# Mutating a minibinder against UPF0342 protein HMPREF3293_02283

The target is UPF0342 protein HMPREF3293_02283, from Eubacteriales.

Target sequence: MVNVYDKANELAGLIKQSDEYKAYDRIKDEVYEDEQNKRMIKDYKKLQFEAQAAYLTGQEPAPELMEKIQKMGEVLQFNPKITEFFSAEYKFNTLVSDVYKIIGDACDVGANMFDED

Starting minibinder: SSSEESRRLYESLARRVRRIVEKMAEDGDPEDRKIVAKLLEALDSAADKGDPEKMRRIFRLLMRFASLQ

Computed backbone of the complex, before any changes:
Amino acid sequence: MVNVYDKANELAGLIKQSDEYKAYDRIKDEVYEDEQNKRMIKDYKKLQFEAQAAYLTGQEPAPELMEKIQKMGEVLQFNPKITEFFSAEYKFNTLVSDVYKIIGDACDVGANMFDED
Amino acid sequence: SSSEESRRLYESLARRVRRIVEKMAEDGDPEDRKIVAKLLEALDSAADKGDPEKMRRIFRLLMRFASLQ
Repeated sequence: MVNVYDKANELAGLIKQSDEYKAYDRIKDEVYEDEQNKRMIKDYKKLQFEAQAAYLTGQEPAPELMEKIQKMGEVLQFNPKITEFFSAEYKFNTLVSDVYKIIGDACDVGANMFDED
Repeated sequence: SSSEESRRLYESLARRVRRIVEKMAEDGDPEDRKIVAKLLEALDSAADKGDPEKMRRIFRLLMRFASLQ
């Protein structure tokens, strides 16, 4: 008899051993050592949350909010560590999404609920 | 059966979202509480309309917000 929870723990371990996880985890630690970079990343993600929340609640994001997101994104892209962080984060999230899609497709579950796209 | 699956999705999302709201109500930024409250209203509306894609987007957004805390 297959123990689903043992296999799930094995899968989680394999994900943590992946190149994608290791790259993400390493660059996150390096970037977050600089408190200014950590704060800028969190502030940027918070602004994106506010804009997406406006859209999903039937509102238009304020033009000032969108301008702030754009200006902050421009500043962040000139920092190679932050750019590497976003790239690694995207690759890791893609791996996790791909794994969840495999499970969802096999079991006919709404796998796109966790899709990062 | 797909109606039953939609109801289970809503119930699962509602439980996770309520935990987030409870944390925010304790010590949260008042503006963040307003945004979360509006998202919860939109989630209820999406569930009433049977729009699971919008429900998933709202839930994913709330989980991203929770991870920023």

All structures and binding effects here are computed estimates that await experimental confirmation.

## 1. Candidate K54L/F59W/F65I

From what the model says, K54L/F59W/F65I likely has little effect on binding. In binder helix 3, Leu54 loses the lysine's hydrogen bond to the target's Leu56 backbone, Ile65 keeps target Phe49 but leaves Lys46, and Trp59 finds no lasting partner. New contacts, including a salt bridge from binder Asp29 to target Lys46, may offset the losses. The starting design remains the incumbent.

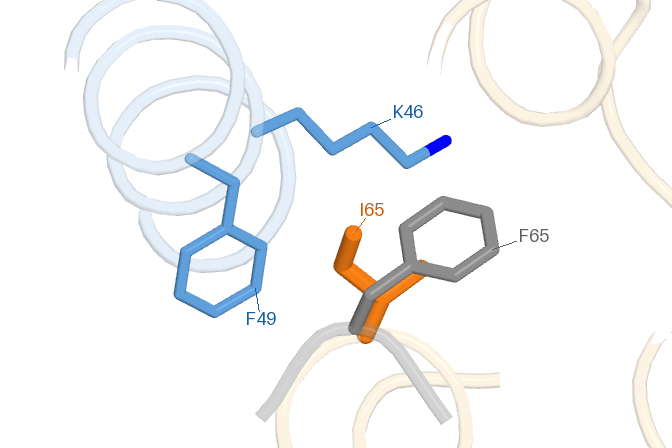
F65I beside target Lys46 and Phe49, with the old side chain gray, the new one orange and target residues blue. Each close-up shows one of several predicted models, with close polar atoms joined by dashes; only those that persist from model to model count as bonds in the text.

## 2. Candidate L39F/I58M/L61M

Predicted binding verdict for L39F/I58M/L61M: greatly worsened. In the incumbent, these positions on helices 2 and 3 cover a hydrophobic patch around target Phe49, Ala53 and Leu56. The replacements are also hydrophobic, yet no reliable complex emerges, suggesting that shape matters here.

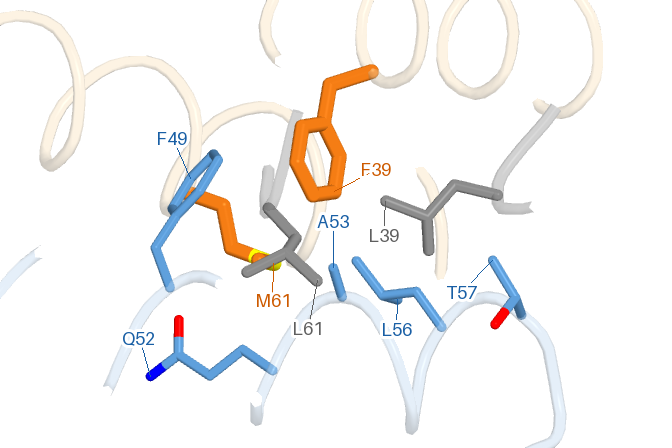
L61M and L39F with target Phe49, Gln52, Ala53, Leu56 and Thr57.

## 3. Candidate A42Y/R56G/F59R

The A42Y/R56G/F59R variant is predicted to bind the target far worse. The incumbent rests Ala42 against target Thr57, and Arg56 against target Asn112 and Met113. Tyrosine may crowd the first site, while glycine removes a side chain and can loosen helix 3. The candidate's placement is too uncertain to check either idea.

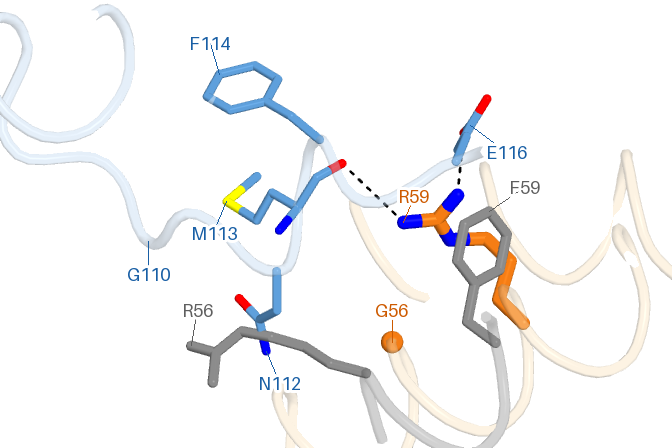
F59R and R56G with target Asn112, Met113 and Phe114.

## 4. Candidate L39Q/F65W/L68Y

Consider L39Q/F65W/L68Y, which is expected to weaken binding sharply. Polar glutamine replaces a leucine lying against target Phe49, Ala53 and Thr57, and bulkier aromatics replace residues touching target Lys45, Lys46 and Phe49. Lost hydrophobic contact and crowding are plausible causes, though no dependable arrangement is found.

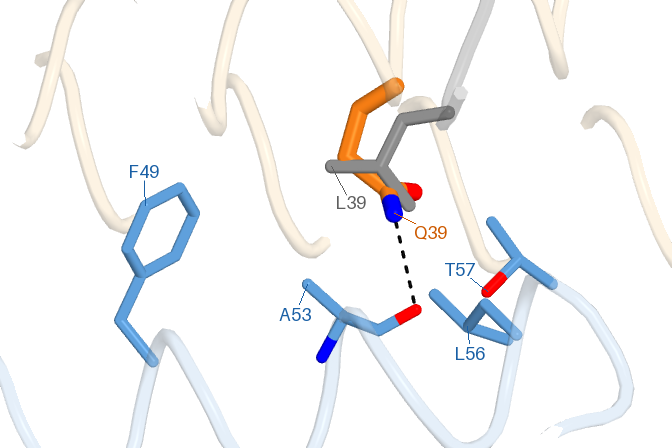
L39Q with target Phe49, Ala53, Leu56 and Thr57.

## 5. Candidate R56V/I58V/L68I

According to the model, R56V/I58V/L68I likely diminishes binding severely. In the incumbent, Arg56 reaches target Asn112 and Met113, Ile58 meets target Leu56, and Leu68 meets target Lys45. The valines may be too short and favor helix less, but with three mutations and no trustworthy structure, none can be singled out.

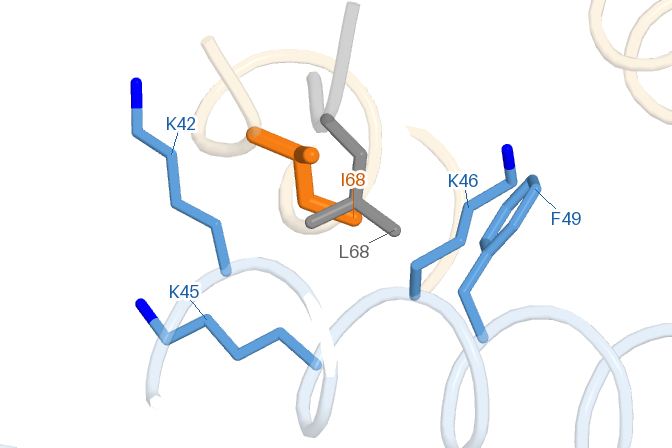
L68I with target Lys42, Lys45, Lys46 and Phe49.

## 6. Candidate L13E/R60K

The computed binding verdict on L13E/R60K is steady. In binder helix 1, Leu13 only grazes target Met113, whereas Glu13 lies against target Phe114. Binder Lys60 preserves the arginine's hydrogen bond to the target's Asp115 backbone, consistent with a conservative exchange. Neither mutation is kept.

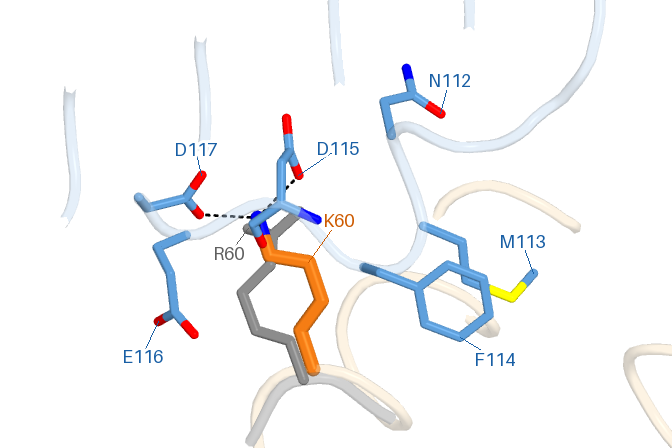
R60K with the target loop from Asn112 to Asp117.

## 7. Candidate E41A/R56K/R60K

The E41A/R56K/R60K variant is predicted to bind about as well as the incumbent, which stays. Binder position 41 lacks a stable target contact either way. Binder Lys56 holds target Asn112 but releases Met113, and binder Lys60 shifts the hydrogen bond from the backbone of target Asp115 to that of Glu116. Long, positive side chains seem to suit this acidic tail.

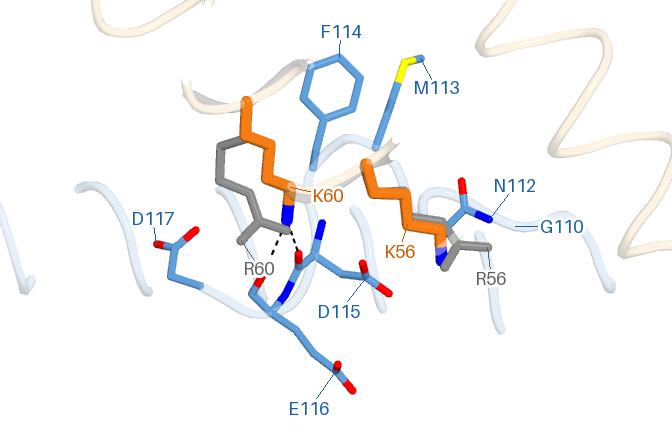
R60K and R56K with target Asn112, Met113, Asp115 and Glu116.

## 8. Candidate D32E/R56P/R60Y

Consider D32E/R56P/R60Y, which greatly worsens modelled binding. The incumbent's Asp32 pairs with target Lys46, while its Arg56 and Arg60 engage the target's tail. Both positive charges disappear, and proline probably disrupts helix 3. The candidate cannot be placed reliably, so its contacts are unknown.

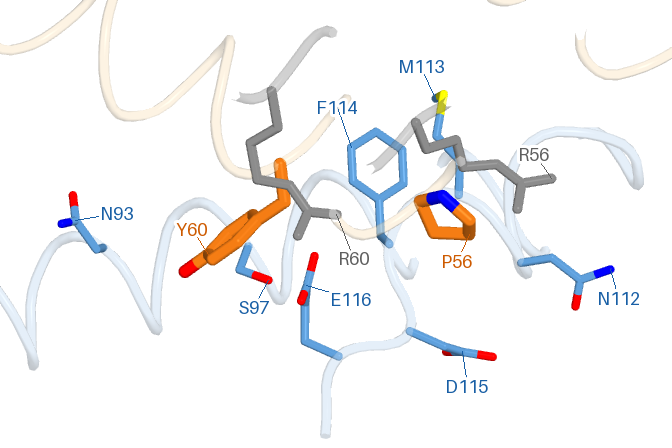
R60Y and R56P with the target loop from Asn112 to Glu116.

## 9. Candidate D32E/F59I/L68I

From what the model says, D32E/F59I/L68I likely enhances binding. Binder Glu32 keeps the salt bridge to target Lys46, adds packing against it, and no longer has the aspartate's close approach to like-charged target Glu50. Binder Ile59 gains target Met113, and binder Ile68 touches target Lys46 as well as Lys45.

Elsewhere, binder Tyr10 engages target Asn112 and Met113, although some contacts lapse, including binder Ala42 with target Thr57. D32E and L68I both appear in earlier poor candidates, so a failed combination need not condemn its members. This candidate becomes the incumbent.

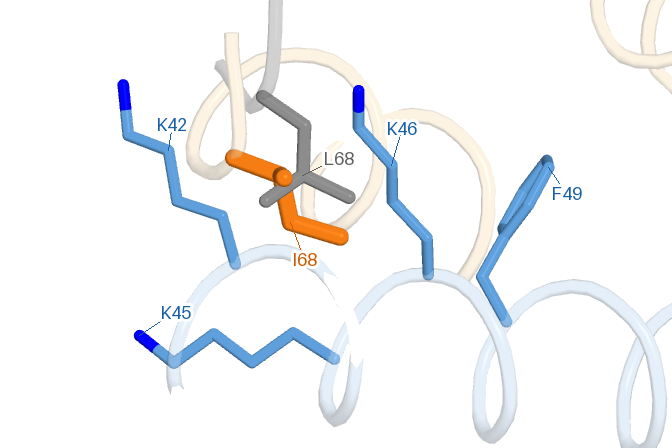
L68I with target Lys42, Lys45, Lys46 and Phe49.

## 10. Candidate E31R/R60K

Predicted binding verdict for E31R/R60K: improved. In binder helix 2, Glu31 has no lasting partner, but Arg31 forms a salt bridge with target Glu50. Binder Lys60 gives up target Met113, retains Phe114 and the Asp115 backbone, and adds a salt bridge to Asp117. Better charge matching probably explains the gain, and both mutations carry forward.

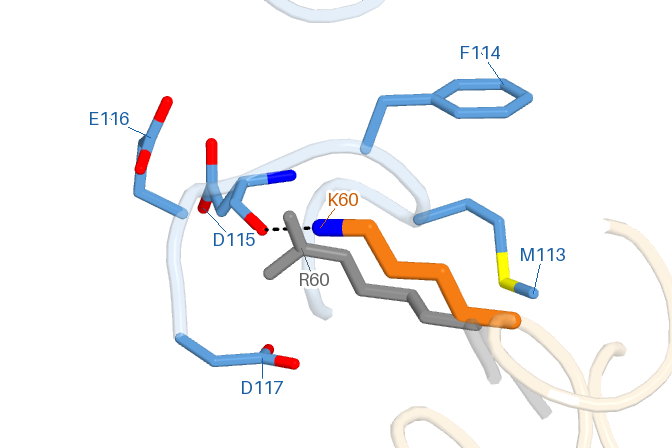
R60K with the target loop from Met113 to Asp117.

## 11. Candidate E53Y/K54A/K60H

The E53Y/K54A/K60H variant is expected to bind the target worse. Binder Tyr53 removes a like charge near target Asp117, and binder Ala54 loses only a faint contact. Binder His60, however, trades target Phe114, Asp115 and Asp117 for Glu116, while binder Ile59 leaves target Met113. Losing the salt bridge may outweigh the relieved repulsion, and the incumbent stands.

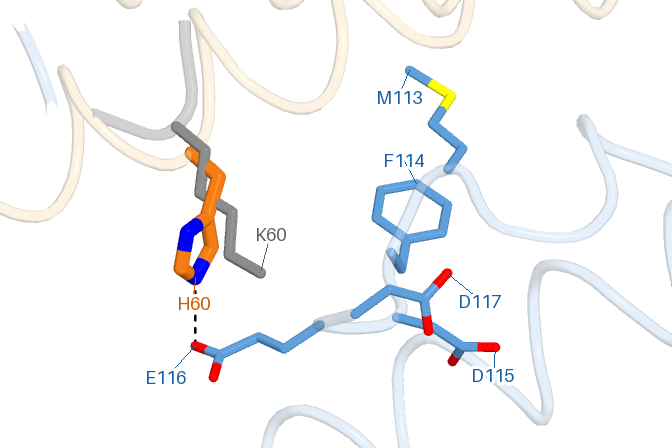
K60H with the target loop from Met113 to Asp117.

## 12. Candidate E5R/L9F/A66V

Consider E5R/L9F/A66V, which improves predicted binding. In binder helix 1, Glu5 and Leu9 merely brush the target. Arg5 now donates a hydrogen bond to the target's Asp108 backbone, and the larger Phe9 covers target Val109 and Gly110. Binder Tyr10 and Leu13 gain contacts with target Met113. Since binder Val66 makes no steady contact, helix 1 is the likelier source of the gain. All three mutations join the incumbent.

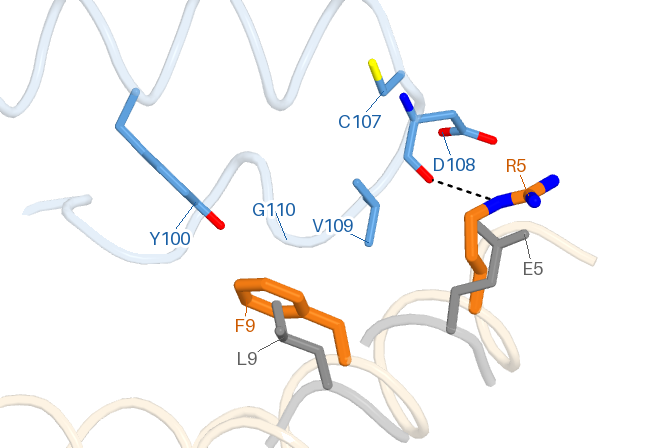
E5R and L9F with target Asp108, Val109 and Gly110.

## 13. Candidate Y10W/I35L/R57N

The model indicates that Y10W/I35L/R57N likely diminishes binding. Binder Leu35 and Asn57 keep their predecessors' partners. Binder Trp10 rests on target Gly110 and Met113 but lacks the tyrosine's hydrogen bonds to Asn112 and the Met113 backbone. That loss may matter, although binder Arg5, Lys60 and Gln69 also shed contacts. The candidate is set aside.

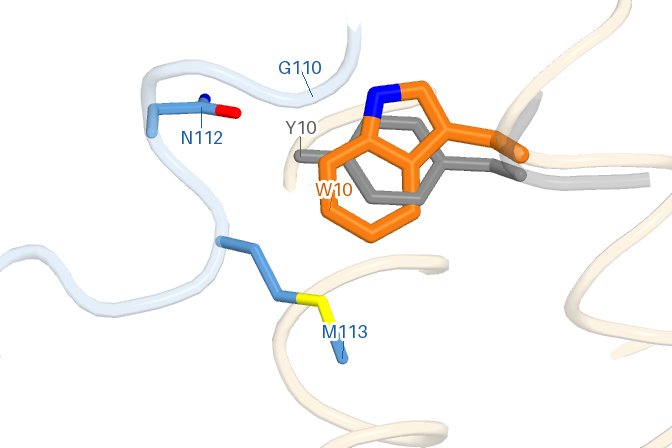
Y10W with target Gly110, Asn112 and Met113.

## 14. Candidate S6M/L61F/I68K

The computed binding verdict on S6M/L61F/I68K is much worse. Binder Met6 stays peripheral, and Phe61 meets the same target residues as leucine. Binder Lys68 abandons target Lys45 and Lys46, perhaps through charge repulsion, and binder Asp29 replaces Glu32 as the partner of target Lys46. The bulkier ring may also shift the fit. The incumbent is unchanged.

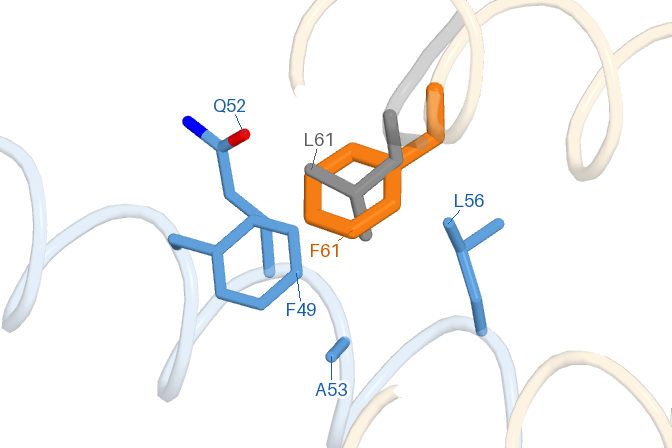
L61F with target Phe49, Gln52, Ala53 and Leu56.

## 15. Candidate S6R/K54H

The S6R/K54H variant is predicted to bind about as well as the incumbent. Where lysine only skims target Leu56, binder His54 settles against it and hydrogen bonds to its backbone. Binder Arg6 finds no partner, and Arg5 loses its bond to target Asp108. The effects may cancel, and neither mutation is retained.

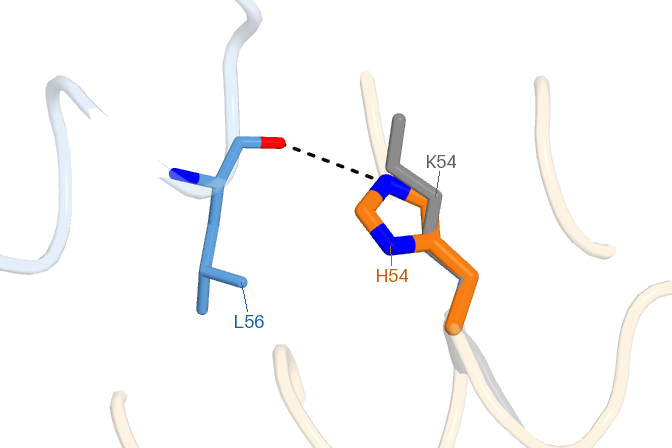
K54H with target Leu56.

## 16. Candidate F9E/R56N/I59L

Consider F9E/R56N/I59L, which is expected to weaken binding greatly. Binder Glu9 loses the ring's packing on target Val109 and Gly110. Binder Asn56 bonds to the backbone of target Asn112 and Met113 but no longer reaches Asp115 or Asp117. Binder Leu59 keeps target Met113, while binder Arg5 and Tyr10 lose their hydrogen bonds. A looser hold on the tail probably underlies the decline.

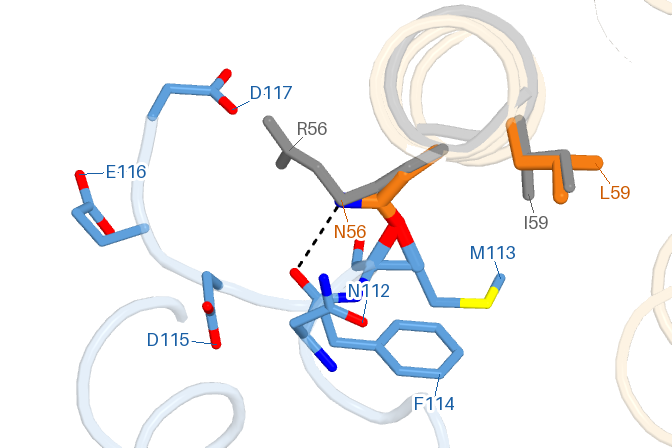
R56N and I59L with the target loop from Asn112 to Asp117.

## The resulting design

Candidate 12 is the best overall, carrying E5R/L9F/E31R/D32E/F59I/R60K/A66V/L68I. It is predicted to bind far better than the start, with a confidently modelled interface.

Final sequence: SSSERSRRFYESLARRVRRIVEKMAEDGDPRERKIVAKLLEALDSAADKGDPEKMRRIIKLLMRFVSIQ

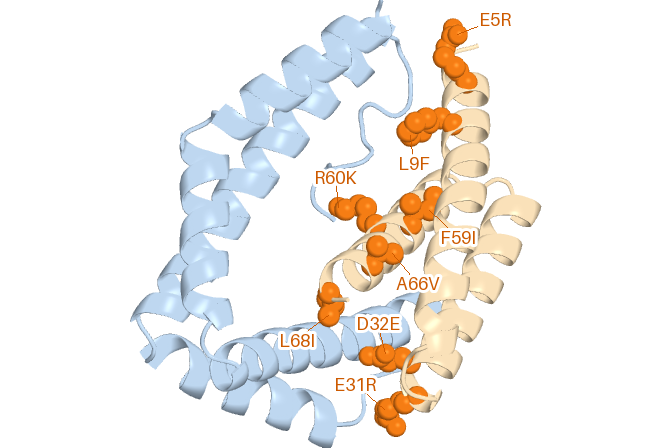
The final complex, with the target pale blue, the binder pale orange and side chains that differ from the start as orange spheres.

## What this target wants from a binder

Against the target's helical patch of Phe49, Ala53 and Leu56, the predictions favor branched aliphatic side chains: binder Ile35, Leu39, Ile58 and Leu61. At its edge they favor complementary charges, with binder Arg31 facing target Glu50 and binder Glu32 facing target Lys46, plus nonpolar binder Ile68 along target Lys45 and Lys46.

Along the target's tail, they favor aromatic binder Phe9 over target Val109 and Gly110, and binder Tyr10 and Ile59 around target Met113, with the tyrosine also supplying hydrogen bonds. Long, positive side chains at binder positions 5, 56 and 60 reach the tail's backbone, and the latter two pair with target Asp117.

The predictions disfavor candidates that reshape the aliphatic core or make it polar, shorten binder residue 56, or place a ring at 60, glutamate at 9, tryptophan at 10 or lysine at 68. Because every candidate combines mutations, these preferences for individual positions remain inferences.